# Reshaping a minibinder against a CBS domain protein

Our target is a CBS domain-containing protein from Magnetospirillum: MTVRSVLDAKTKGTGEVVSIRPDALVTEAAQLLARHRIGAVPVIEAGHLVGILSERDIVRALAHSPESLGKTRVRALMTPEVFVARETDALDAVLELMSTKRIRHLPVVDRDGVVIGIVTLGDVAWARERELES

Our starting binder has 81 residues: MDERERRREREERELEEERAFLLEDLEENREIFEKLKDDIRRNGGNRKMGRKFLKVILKLLRSKKAEIFELDGFLRRRRRQ

Predicted complex (target, then binder):
């Protein structure tokens, strides 16, 4: 089983990647996460992955400095050094990477380096369940 | 124990850890939500912006609860097999 099969099960074949620019406001990112019911969003600038921003990052920032969050840009809060998976990676290798690096949201790139999605441990569970149904 | 069974056990352990993390995160977010709600009720700061944040946080809490429920369902089904 590959990461691609997990993404295909997750997106139901729509193929649209939810992302945000580093110059966007963090409040915009929070609304995007809530609207799409996702825990993290890749940060993309000029087609390149430059970071990741999670719900946890936003909520913790709100708890610390709610007054300044309304002016905070995604670039200021995102994690800029991001591990990625490739769509062809074996699922076992990805799970081990996420476990050892304590990654909860792992962006996935295609052979050209373009972000095609994000994988979570919950996504793995869902993909395995779909496999058993067939 | 063969490799497929070791892999399944590792996956279950990782998913149990993820469930525990999500539950802790949910509790933390709920506490932040209650604090923000209290701050808005006391009429401090920007009430309109505060209400927008409350709505967003509430949606995120619901989404996290749904994620936990799905993970619980998966883990229960694997234990029966």
């Amino acid at each position: 089983m590959t990461v691609r099969s997990v993404l295909d099960a997750k997106t139901k074949g729509t193929g649209e990647v939810v992302s945000i620019r580093p110059d966007a406001l963090v409040t915009e990112a929070a609304q995007l996460l809530a609207r799409h019911r996702i825990g993290a969003v890749p940060v993309i600038e000029a087609g390149h992955l430059v970071g990741i921003l999670s719900e946890r990052d936003i909520v913790r920032a709100l708890a610390h400095s709610p007054e300044s969050l309304g002016k905070t840009r995604v670039r200021a809060l995102m994690t800029p050094e991001v591990f990625v998976a490739r769509e062809t990676d074996a699922l076992d290798a990805v799970l081990e990477l996420m476990s050892t690096k304590r990654i909860r949201h792992l962006p996935v790139v295609d052979r050209d380096g373009v972000v095609i999605g994000i994988v979570t441990l919950g996504d793995v569970a869902w993909a395995r369940e779909r496999e058993l149904e067939s | 124990m063969d490799e497929r069974e070791r892999r399944r056990e590792r996956e279950e352990r990782e998913l149990e850890e993820e469930r525990a993390f999500l539950l802790e995160d949910l509790e933390e977010n709920r506490e932040i939500f209650e604090k923000l709600k209290d701050d808005i009720r006391r009429n401090g700061g920007n009430r309109k912006m505060g209400r927008k944040f409350l709505k967003v946080i509430l949606k995120l809490l619901r989404s996290k609860k749904a994620e936990i429920f799905e993970l619980d369902g998966f883990l229960r089904r694997r234990r029966r097999q």

The binder lays two helices across a mostly helical site. Its first helix runs from the target's D92, L95 and R128, past L121 and R104, to R56 and V59. Its second covers the target's A30, L33, A34 and L62 and reaches A125 and E129.

Every structure and every shift in binding here comes from computation, not experiment. We compare each candidate with the reference, the best design so far.

## K64R

We begin with the binder's K64, which forms a salt bridge with target E55. On this prediction, K64R would make binding much weaker. The model cannot place the binder reliably, so we have no contacts to inspect. Arginine keeps the charge, but perhaps its broader tip fits poorly here. We keep the starting design.

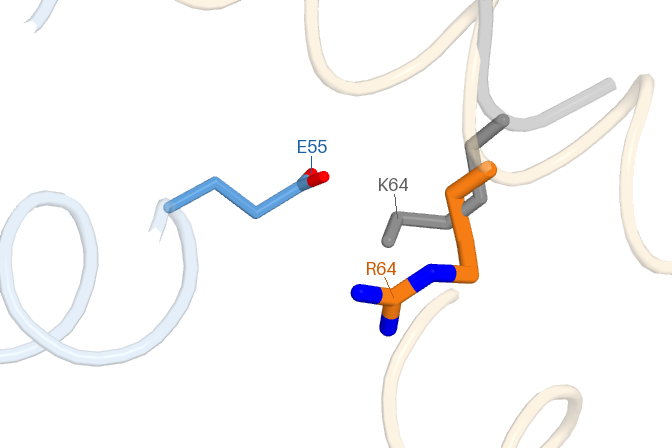
K64R beside target E55, with the old side chain gray, the new one orange and target residues blue. Throughout, dashed lines are the polar contacts of just the one model drawn; the text goes by what most predictions agree on, which may be fewer bonds.

## S63H

Next door, the binder's S63 just grazes target R37. When you put S63H into the binder, predicted affinity rises. Histidine hydrogen-bonds to the backbone of target R37 and rests against R37 and I38. Its polar ring probably spans a gap too wide for serine. This candidate becomes the reference.

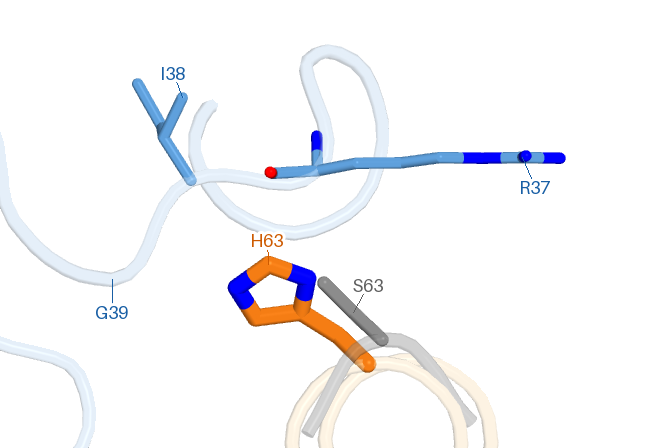
S63H with target R37, I38 and G39.

## R8I

The binder's R8, in the first helix, has no lasting contact with the target. Following R8I, the modelled complex shows improved binding. Isoleucine makes no steady contact either, though binder F74 now meets target G122. The contacts don't really explain this gain. We carry R8I forward.

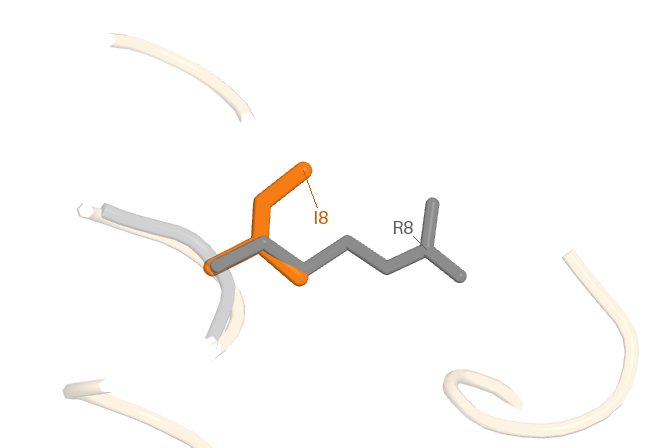
R8I, with no target residue near enough to draw.

## V56W

In the second helix, binder V56 sits against target A30 and Q31. On this prediction, V56W would make binding stronger. Tryptophan hydrogen-bonds to the backbone of target A30 and spreads over A30, E55, I58, V59 and L62. Binder K59 and L60 lose touch with target A34, but the large ring likely compensates by covering more nonpolar surface. W56 joins the reference.

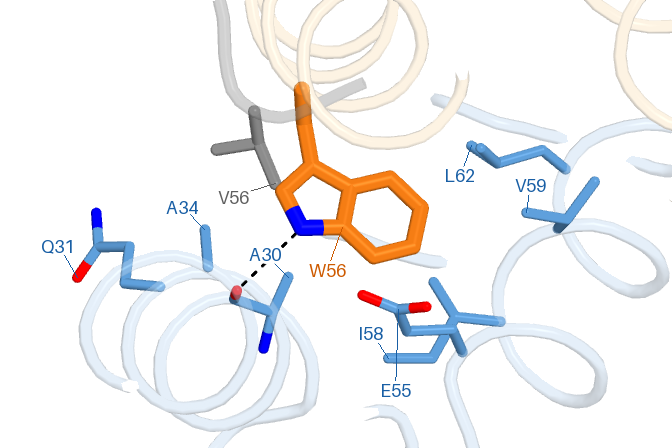
V56W among target A30, E55, I58, V59 and L62.

## E11P, D25S, I32L and R77T

Now we change several binder residues together. E11, D25 and R77 form salt bridges with target R128, R56 and E129 respectively, while I32 lies on target V59 and A63.

When you put these changes in, predicted affinity falls sharply. The binder shifts and those bridges disappear, although P11 meets target A125, R128 and E129, and L32 adds target L62. Proline may disrupt the helix, and the lost charges may matter, but we cannot separate the effects. The reference stands.

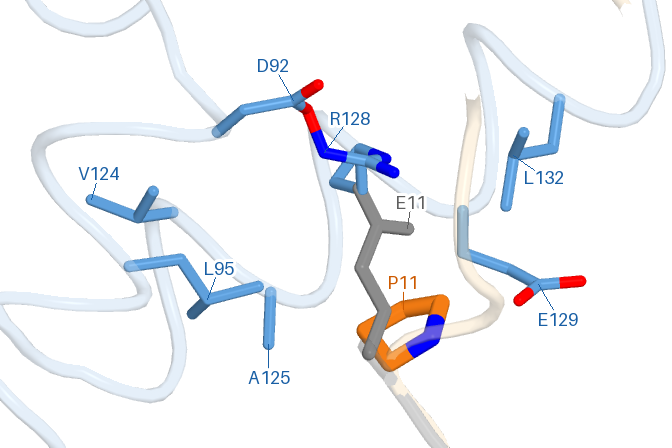
E11P near target L95, A125, R128 and E129.

## L60F

Binder L60 now leans only on target E55. Following L60F, the modelled complex shows essentially unchanged binding. Phenylalanine adds target A30, L33, A34 and V59, yet the bridge between binder E28 and target R56 goes, along with other contacts. The gains and losses may cancel. We keep leucine.

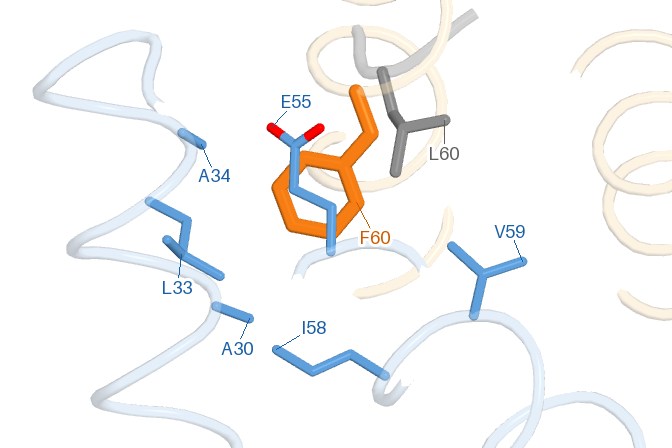
L60F with target A30, L33, A34, E55 and V59.

## F74V

Farther along, binder F74 covers target A125, W126 and E129. On this prediction, F74V would make binding about the same. Valine loses W126 but keeps the others, suggesting that the full ring is dispensable. The reference retains F74.

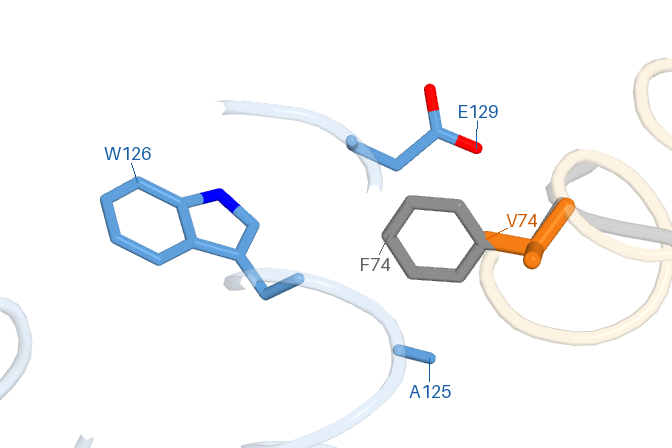
F74V facing target A125, W126 and E129.

## L36F

Late in the first helix, binder L36 touches target P66. When you put L36F into the binder, predicted affinity falls. The ring reaches target L62 as well as P66, but binder R47, M49 and G50 all lose contact with target E67. The extra bulk may push that stretch away. We stay with leucine.

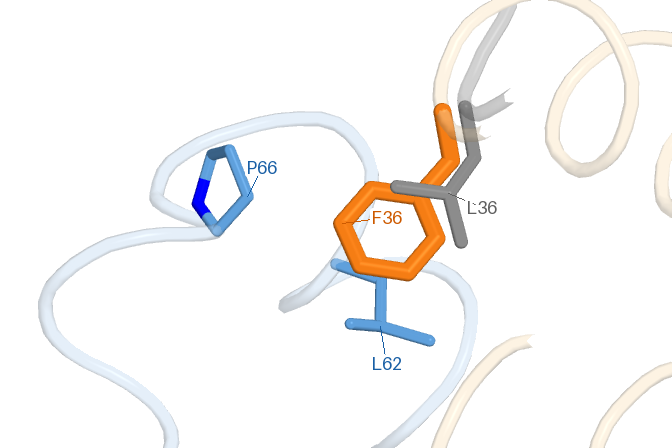
L36F beside target L62 and P66.

## N46R

In the loop between the helices, binder N46 only brushes target E67. Following N46R, predicted binding is much as before. You might expect a salt bridge, but arginine also just skims E67, probably staying mostly in solvent. We leave this change behind.

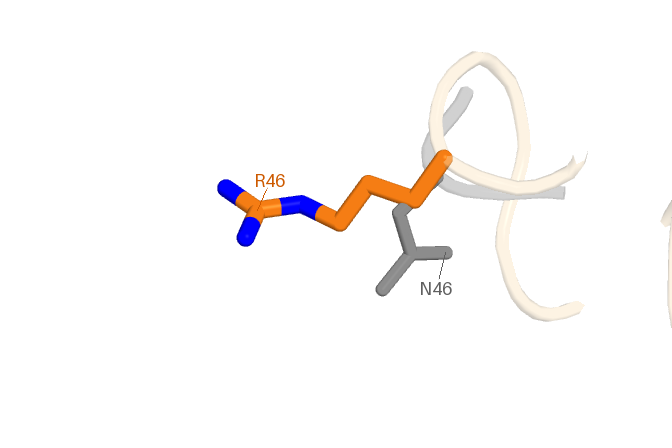
N46R, with no target residue close enough to show.

## E18M

Binder E18 forms a salt bridge with target R104 and lies against L121. On this prediction, E18M would make little difference to binding. Methionine nestles among target S99, R102, R104 and L121, plausibly trading the charge pair for packing of similar value. The reference keeps E18.

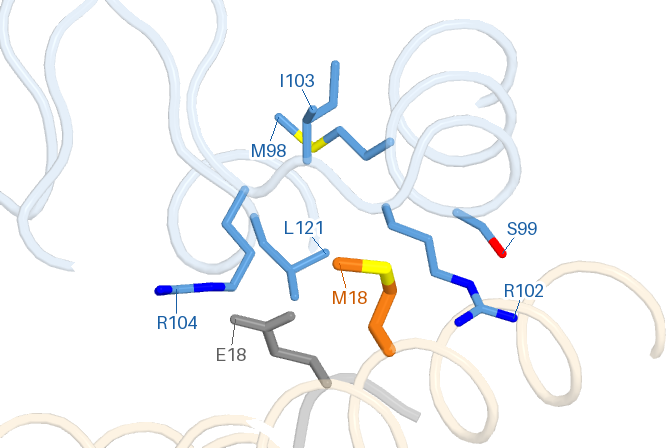
E18M among target S99, R102, R104 and L121.

## L22E, M49F, K52R and E70D

In this candidate, binder L22 starts with no regular partner, M49 rests on target E67 and G70, K52 grazes target Q31, and binder E70 touches target W126.

When you put these changes in together, predicted affinity drops steeply. No trustworthy bound arrangement emerges, so contacts offer no explanation and we cannot blame any one change. We adopt none of them.

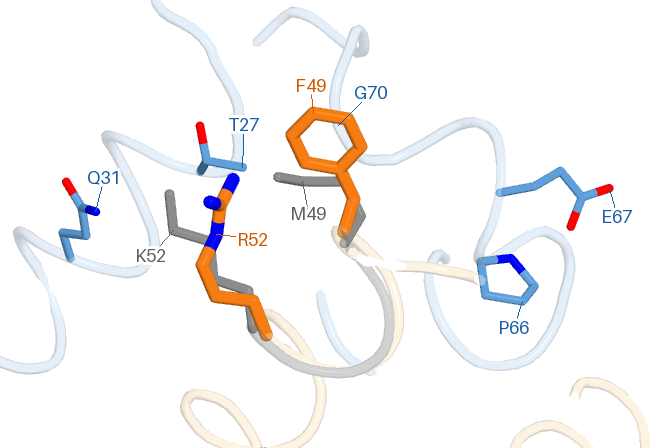
M49F and K52R near target T27, Q31, P66, E67 and G70.

## E18M, N29Y, K59A and L60F

In the reference, binder E18 pairs with target R104, N29 touches target V59, K59 has no stable partner, and L60 leans on target E55. Following these changes, the modelled complex shows improved binding.

The binder settles into a shifted position. Its Y29 lies across target E55, R56 and V59 and hydrogen-bonds to the R56 backbone. Its A59 meets target A34, F60 covers the patch from A30 to V59, and M18 contacts target M98, S99, R104 and L121.

E18M and L60F were each about neutral alone, so the gain may come from N29Y, K59A or the way the changes fit together. The whole set enters the reference.

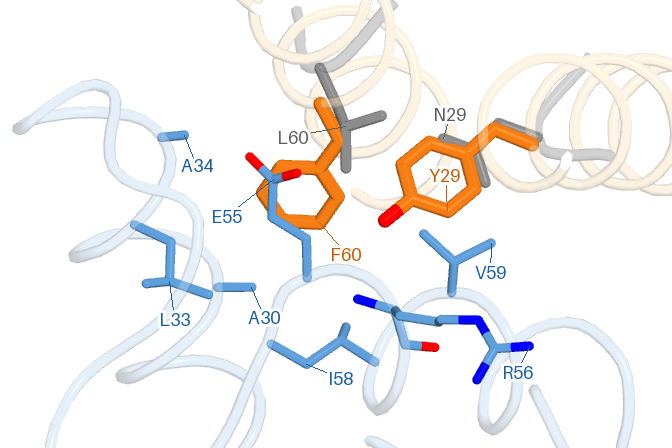
L60F and N29Y with target A30, L33, A34, E55, R56 and V59.

## E67Q

The binder's own E67 makes only glancing contact with target H105. On this prediction, E67Q would leave binding about level. Glutamine is just as distant, so the charge seems to matter little here. We keep glutamate.

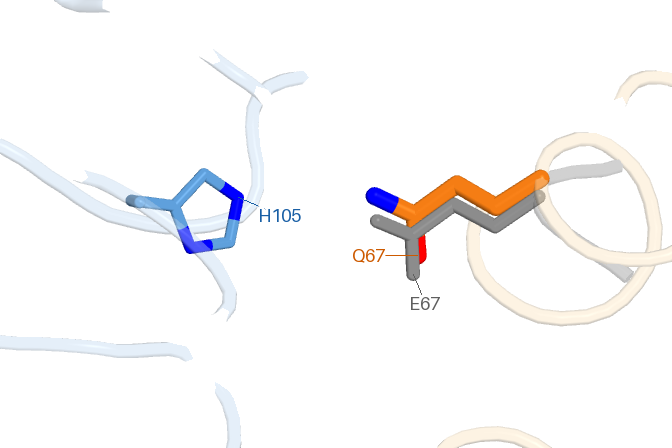
E67Q near target H105.

## E24G

Binder E24 scarcely reaches target R102. When you put E24G into the binder, predicted affinity holds. Glycine makes no lasting contact, suggesting that the glutamate contributes little. Glycine also tends to loosen helices, though no penalty shows here. The reference is unchanged.

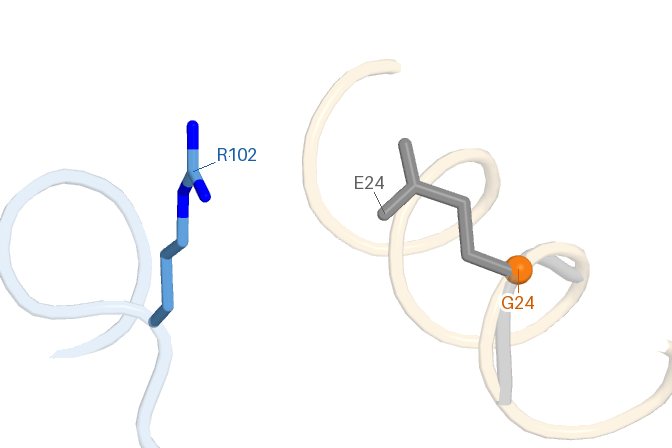
E24G near target R102.

## K64S

We return to binder K64, which now sits near the like charge of target R104 and no longer bridges to E55. Following K64S, the modelled complex shows roughly unchanged binding. Serine brushes target E55, and binder E67 gains a salt bridge with target R104. This position may tolerate shrinking better than enlarging, although we tested arginine in a different reference. We retain lysine.

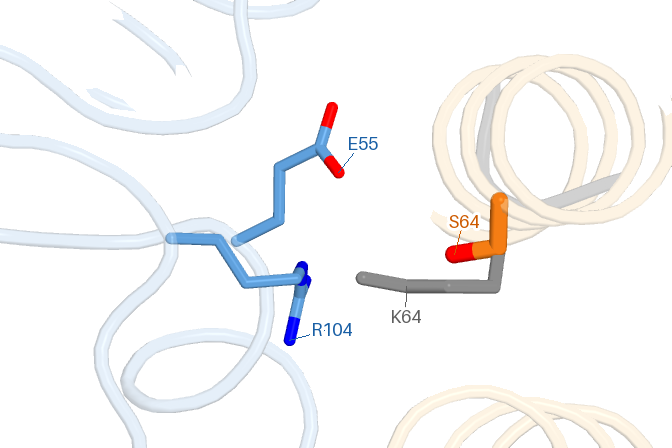
K64S with target E55 and R104.

## E11S

Binder E11 bridges to target R128 and touches L95, but also lies near the negative target D92. On this prediction, E11S would make binding no different. Serine hydrogen-bonds to R128 and sheds the like-charge pairing, which may offset the lost bridge. So losing this charge is unlikely, by itself, to explain the earlier drop with the proline-containing set. E11 stays.

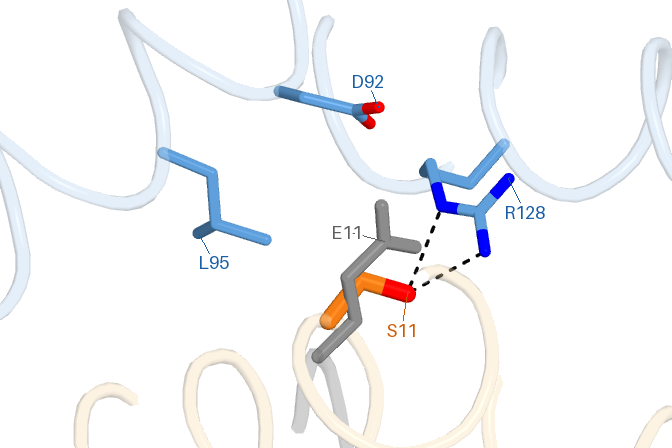
E11S with target D92, L95 and R128.

## What the target wants

Our best design carries R8I, E18M, N29Y, V56W, K59A, L60F and S63H: MDERERRIEREERELEEMRAFLLEDLEEYREIFEKLKDDIRRNGGNRKMGRKFLKWILAFLRHKKAEIFELDGFLRRRRRQ

Its predicted binding is far better than that of the start, and its interface is modelled with confidence.

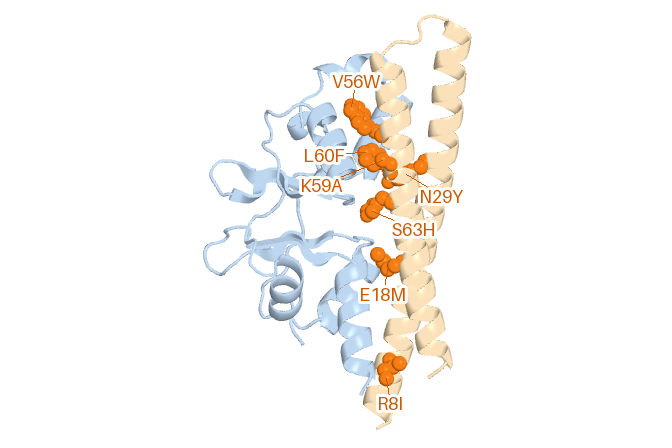
The final complex, with the target pale blue, the binder pale orange and the changed side chains as orange spheres.

The predictions favor covering the target's nonpolar patch around A30, L33, A34, V59 and L62. Tryptophan at binder position 56 helps as a single change and ends up against target T27, A30 and Q31. Binder Y29, A59 and F60 fill out this region, with M18 farther off by target L121, but their benefit appears only as a group. Binder I32, F53 and I57 supply further hydrophobic packing, though their individual contributions are untested.

At binder position 63, the predictions favor histidine, a polar ring that can reach the backbone of target R37. They also prefer isoleucine to arginine at position 8, for unclear reasons, although it eventually touches target L132.

Around these contacts, the model pairs acidic binder residues D25 and E28 with target R56 and R60, and binder R77 with target E129. Binder positions 11, 24, 46, 67 and 74 each tolerate the single change tried.

The predictions argue against added bulk at binder position 36, arginine at 64, and the two combinations that included E11P or L22E. Above all, they favor side chains that reach more of the target without dislodging their neighbors.